Fitting a helical minibinder to a positively charged surface

How does a small protein grip a surface crowded with positive charge? Our target is bacterial glutamyl-tRNA amidotransferase, possibly just one domain of it. The site is largely helical, with lysines and arginines set among methionines and other nonpolar residues, so a binder has charge and grease to deal with side by side.

Here is the target: MTDCALKLRIQEDMKSTMRAKETVRLGTIRMLLAELKQKEVDERVTLTDIDVINILNKMIKQRRESATQFRNGNRIELAEKEEQEIAQLTHYLPQQLSDAELDKMIQEAIQTTAAKTIKEMGAIMAIIKPKTQGRADMTKVSEKIKDKLK

And here is our starting binder, 66 residues long: DDEEIEEFVEARLRDWRRLFGDRAPFRALAERLREAARRSRSFEEFVDFLVELEELVLDLAARDRQ

Modelled complex:
């Protein structure tokens, strides 16, 4: 077992969920573990916490898209099922950075790069992305940077 | 406990059959699951065995797709 604390926590939750007989949550956890195992096998890697967070965010994004489509089609029960799975997956994400924390981080990156225009977006993101460590929506970060560089 | 264990056995067999069909991986896993159920003296002991089997199931399913 490598030092992926998040994977271990998900595995422990499978056991506790079985003991509590929470069948819906167990199904979501089993699906998550299957995604993790598939990536490990396909790429012949040992996952890190960041790898697991990236998988979680991808799974959540897919479910948000489905829930939106179901609501647009007035399929509310299906949308709610997707949203329940989103909530269960979100449980494993780290605490998200606040707008104030992101604004401070962006201001510091702009200052460090001496950025004046959107041309420097790549340099700003290279500083910010490692610091967020999966605690921020990078689309939101990009929009905030654009706003500050007008 | 026996009733709860049997409920889980039936649910797990349905799920594993969807993964593997009636192929050899499913049959071997089903035999191991039924043996774990027979040997377990409590639901908690059964869950300990089941966790190990589920990890094997996940590995076999991922490798089977290649």

Every structure and outcome that follows is computed, with nothing measured. Each step alters the baseline, meaning the best design so far, and is judged against it.

We begin in the binder's third helix, with lysine in place of Glu54 and tyrosine in place of Arg65. Glu54 touches the target's Met14 and Met18 and forms a salt bridge with its Arg30, while Arg65 rests against the target's Gln38. Provided both changes are present, the binder's predicted hold loosens drastically, so we keep neither. No reliable complex emerges. A positive lysine facing Arg30 is a plausible cause, though the tyrosine may contribute.

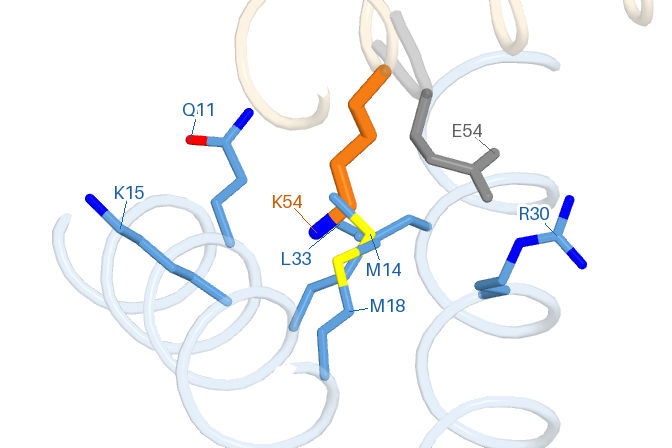
Lysine in place of Glu54, overlaid on the earlier pose near the target's Met14, Met18 and Arg30, with the old side chain gray, the new one orange and target residues blue. Only one of the repeated predictions is pictured each time, with dashes for its possible hydrogen bonds; the text goes by what most predictions agree on, which may be fewer bonds.

Next come aspartate in place of Glu44, which only grazes the target's Arg19, and isoleucine in place of Val47, which lies against its Met18 and Arg19. These changes leave predicted affinity about the same, and the baseline stays. Asp44 makes a salt bridge and a backbone hydrogen bond with Arg19, and Ile47 keeps the valine's partners. The added contacts bring no evident benefit.

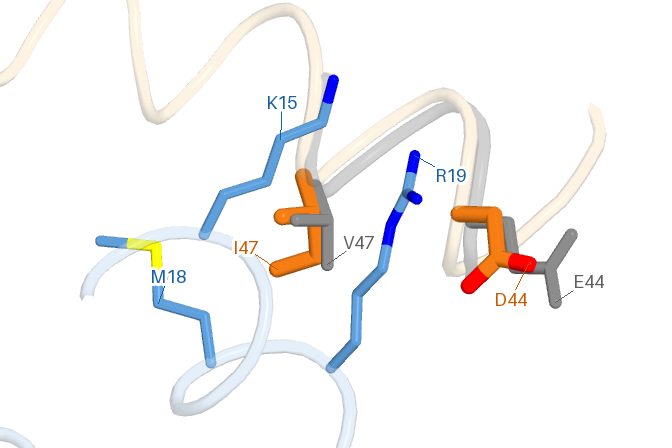
Aspartate in place of Glu44 and isoleucine in place of Val47, with the target's Lys15, Met18 and Arg19.

Now we put histidine in place of Ala62 and tyrosine in place of Arg63. The alanine nestles against the target's Lys37, Gln38 and Val41, and the arginine also meets Val41. This variant is expected to bind far worse and is set aside. Its placement becomes uncertain, perhaps because two rings crowd this end of the helix.

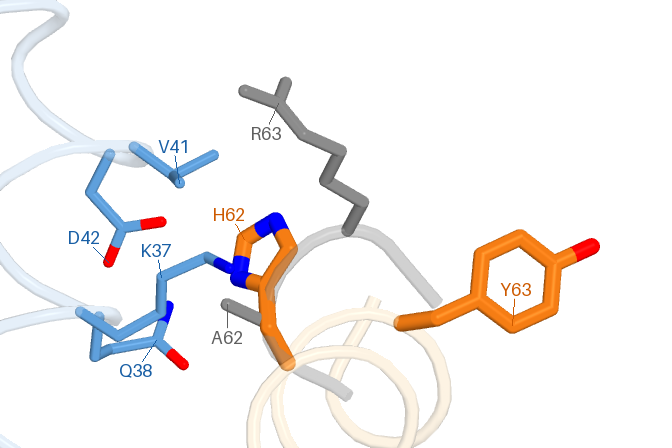
Histidine in place of Ala62 and tyrosine in place of Arg63, with the target's Lys37, Gln38 and Val41.

Take histidine in place of Ala62 alone, beside those same target residues. It is predicted to be a much worse binder than the baseline, again without a dependable pose. So histidine is enough to do the damage, suggesting a snug spot with little tolerance for a larger, more polar group.

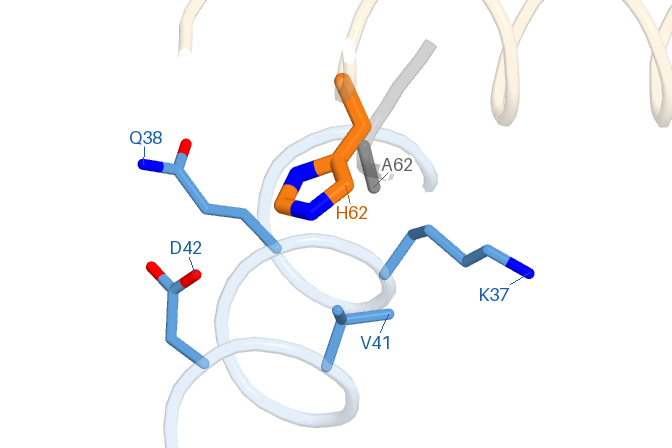
Histidine in place of Ala62, with the target's Lys37, Gln38 and Val41.

We also take aspartate in place of Glu44 alone, at the fringe of the target's Arg19. With this change the modelled hold tightens, and we have a new baseline. Asp44 only brushes Arg19 here, so the contacts do not explain the gain. The comparison does suggest that Ile47 cancelled the benefit earlier.

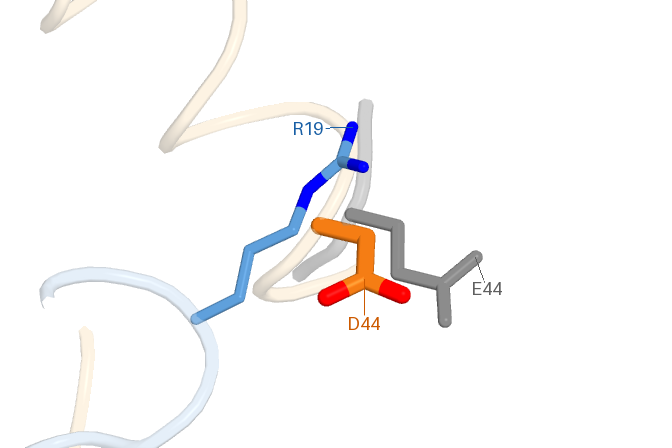
Aspartate in place of Glu44, with the target's Arg19.

The next step puts serine in place of Val51, which touches the target's Lys15, and methionine in place of Leu58, which meets its Leu33, Ala34 and Lys37. The pair boosts predicted affinity, and both are carried forward. Ser51 stays against Lys15, while Met58 keeps the leucine's partners and reaches the target's Arg30. Elsewhere, Asp44 gains a salt bridge to Arg19, while the binder's Asp15 and Asp48 lose theirs to Arg30 and Lys15. Flexible methionine may fill this patch better, but we cannot divide the credit.

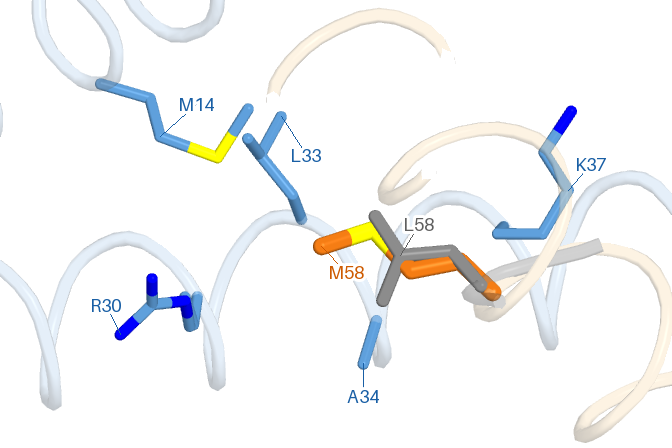
Methionine in place of Leu58, with the target's Arg30, Leu33, Ala34 and Lys37.

Consider isoleucine in place of Leu50, with lysine in place of Glu54. Both original residues touch the target's Met18, and Glu54 also meets Met14 and pairs with Arg30. The variant is predicted to bind far worse, and we drop it. No convincing arrangement is found. Charge repulsion is again the suspect, leaving isoleucine's own effect unknown.

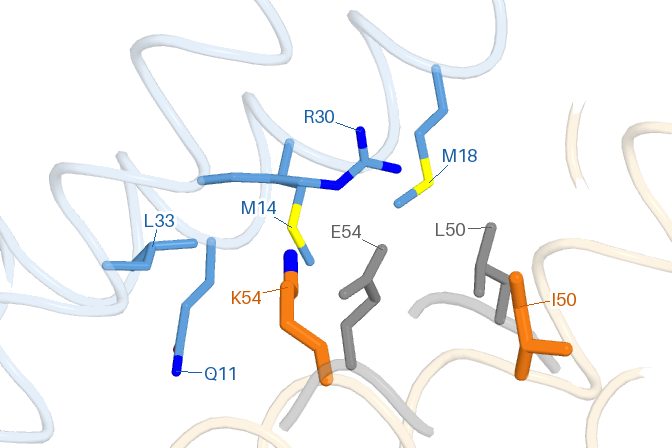
Lysine in place of Glu54 and isoleucine in place of Leu50, overlaid on the earlier pose near the target's Met14, Met18 and Arg30.

Then we try proline in place of Leu50, next to the target's Met18, and serine in place of Asp59, next to its Lys37. The prediction is a far poorer binder than the baseline, with no trustworthy pose. Proline may disrupt the helix, and serine removes a negative charge near a lysine. Either could matter.

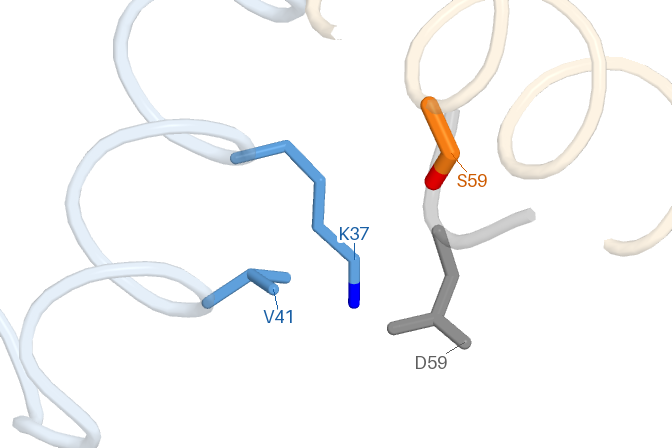
Serine in place of Asp59, with the target's Lys37 and Val41.

What about arginine in place of Val47, which now contacts the target's Lys15, Met18 and Arg19? With it, the computed hold loosens sharply, and valine stays. The binder finds no clear seat, probably because a long, positive side chain has entered a close-fitting spot between two positive residues.

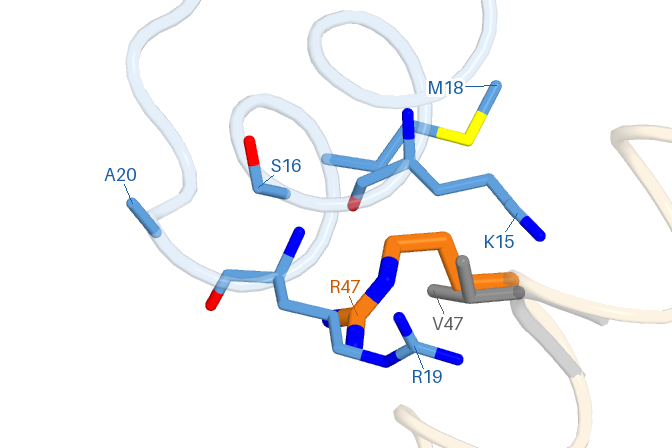
Arginine in place of Val47, overlaid on the earlier pose near the target's Lys15, Met18 and Arg19.

Next is lysine in place of Glu54, the partner of the target's Arg30, with glutamate in place of Ala62, which sits against its Lys37, Gln38 and Val41 and has a backbone hydrogen bond to Gln38. The combination severely compromises predicted affinity and is discarded. The pose is unresolved, and charge reversal at 54, crowding at 62, or both could be responsible.

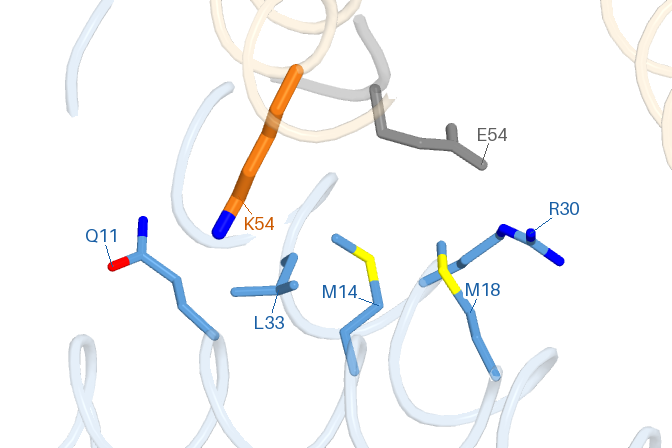
Lysine in place of Glu54, overlaid on the earlier pose near the target's Met14, Met18 and Arg30.

Now comes aspartate in place of Glu54 alone, shortening the side chain that touches the target's Met14, Met18 and Arg30. This variant is expected to bind far worse, so glutamate stays. Asp54 keeps the salt bridge to Arg30, and the binder's Asp15 regains its own, but position 54 loses both methionines. Charge alone seems insufficient, and glutamate's extra carbon may let it pair in a better geometry.

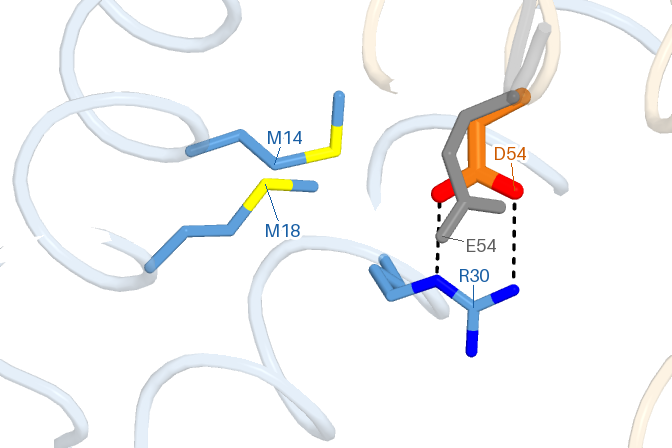
Aspartate in place of Glu54, with the target's Met14, Met18 and Arg30.

We move to proline in place of Phe43, whose ring meets the target's Met18 and Lys21, and serine in place of Ala62, beside its Lys37, Gln38 and Val41. This is expected to be a much weaker binder than the baseline, and it cannot be placed reliably. Losing the ring, constraining the backbone and putting a hydroxyl in the alanine's niche are all possible causes.

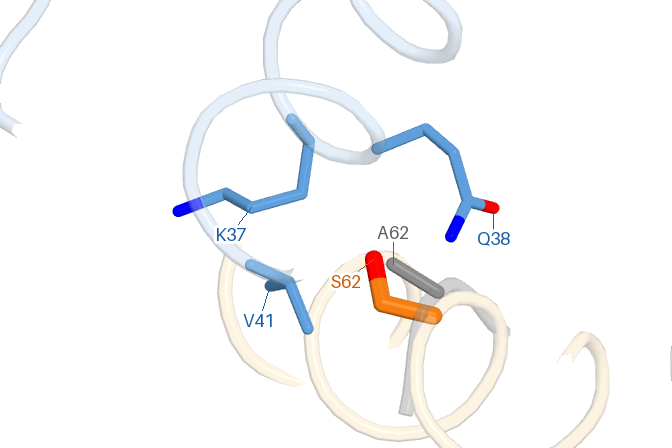
Serine in place of Ala62, overlaid on the earlier pose near the target's Lys37, Gln38 and Val41.

In the first helix, the binder's Arg12 lies against the target's Arg30, like charge beside like. We put tryptophan in place of Arg12, together with asparagine in place of Ala62 in its niche by Gln38. With both present, the predicted hold loosens greatly, and the baseline stands. Trp12 touches the target's Met18, Leu26 and Arg30. Asn62 hydrogen bonds to Gln38 but loses Lys37 and Val41, while the binder's Val47 and Asp48 lose Arg19. The helix may be sitting differently, though neither change is isolated.

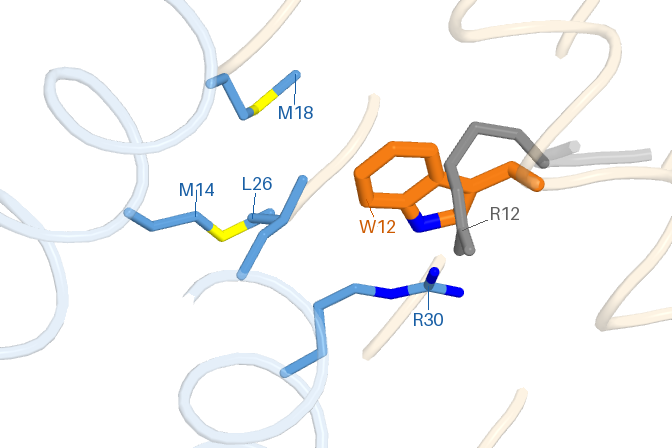
Tryptophan in place of Arg12, with the target's Met18, Leu26 and Arg30.

Next we put leucine in place of Glu4, which touches Lys21 in a target loop and forms a salt bridge with it. The change spares predicted affinity without improving it, so Glu4 stays. Leucine keeps the contact but cannot pair charges, suggesting that this salt bridge adds little.

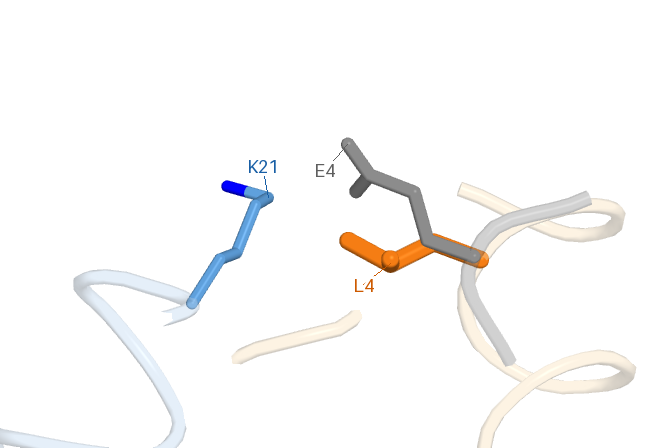
Leucine in place of Glu4, with the target's Lys21.

Now take phenylalanine in place of Met58 and tyrosine in place of Asp59. The methionine meets the target's Arg30, Leu33, Ala34 and Lys37, and the aspartate touches Lys37. This variant is predicted to bind better, and it becomes the baseline. Phe58 keeps the methionine's partners and adds the target's Met14, while Tyr59 spans Lys37 and Val41. The binder's Arg63 leaves Val41, and its Asp15 pairs with Arg30 again. Together the rings plausibly cover more nonpolar surface, including the carbon stems of charged side chains.

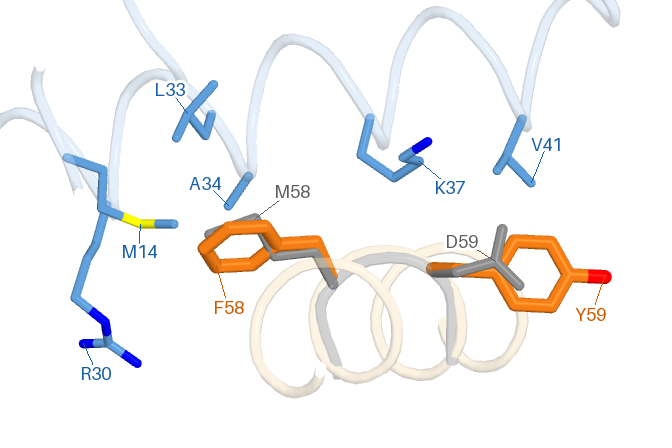
Phenylalanine in place of Met58 and tyrosine in place of Asp59, with the target's Met14, Arg30, Leu33, Ala34, Lys37 and Val41.

We then try leucine in place of Phe43, now against the target's Arg19 and Lys21, and aspartate in place of Glu54, which touches its Met14 and pairs with Arg30. The prediction is a far worse binder than the baseline, and neither change is kept. Leu43 makes no lasting contact, and the binder's Glu4 gives way to Glu7 as Lys21's partner. Asp54 retains the salt bridge and this time touches both Met14 and Met18, so lost methionine contacts may not be its whole problem. The missing ring could also contribute.

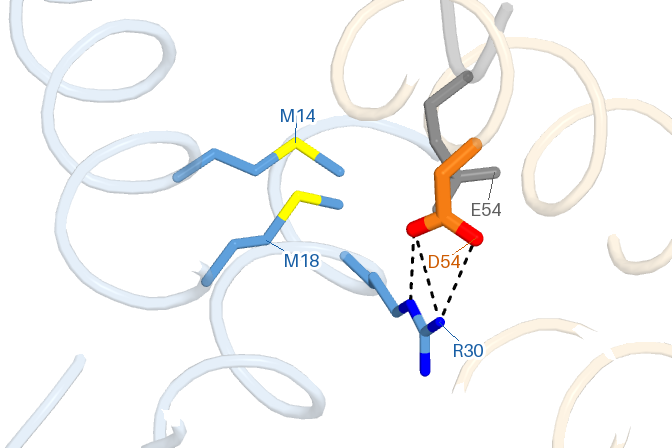
Aspartate in place of Glu54, with the target's Met14, Met18 and Arg30.

The best design overall therefore carries Asp44, Ser51, Phe58 and Tyr59. It is predicted to bind far better than the start, with a confidently modelled interface.

Its sequence is: DDEEIEEFVEARLRDWRRLFGDRAPFRALAERLREAARRSRSFDEFVDFLSELEELVFYLAARDRQ

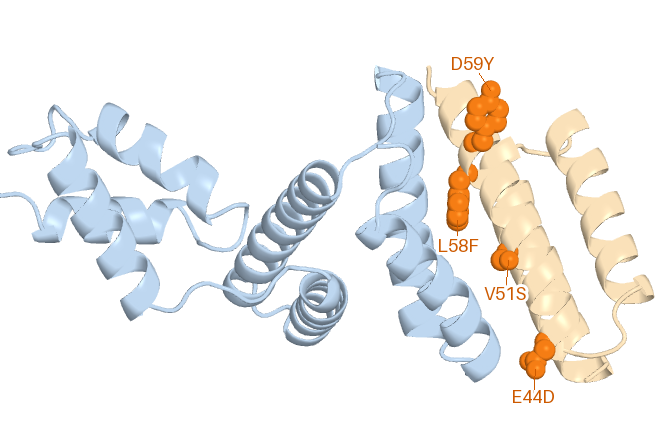
The final complex, with the target pale blue, the binder pale orange and side chains that differ from the start as orange spheres.

So what does this target want? The predictions favor an interface carried by the binder's third helix, with glutamate at 54 facing the target's Arg30, compact valine at 47 against its Lys15, Met18 and Arg19, and alanine at 62 against its Lys37, Gln38 and Val41. They favor aspartate at 44 near Arg19, and aromatic rings at 58 and 59, tested as a pair, over the surface from Met14 to Val41. Serine at 51 is supported only in combination. Phe43 and Leu50 seem worth keeping, though neither was changed alone, while position 4 tolerates losing its charge.

The clearest things to avoid are arginine at 47, aspartate at 54 and histidine at 62. Lysine at 54, other polar residues at 62 and proline in the third helix also fare poorly in prediction, although always alongside another change. On this positive surface, the modelled preference is for acids of the right length and closely fitted nonpolar side chains.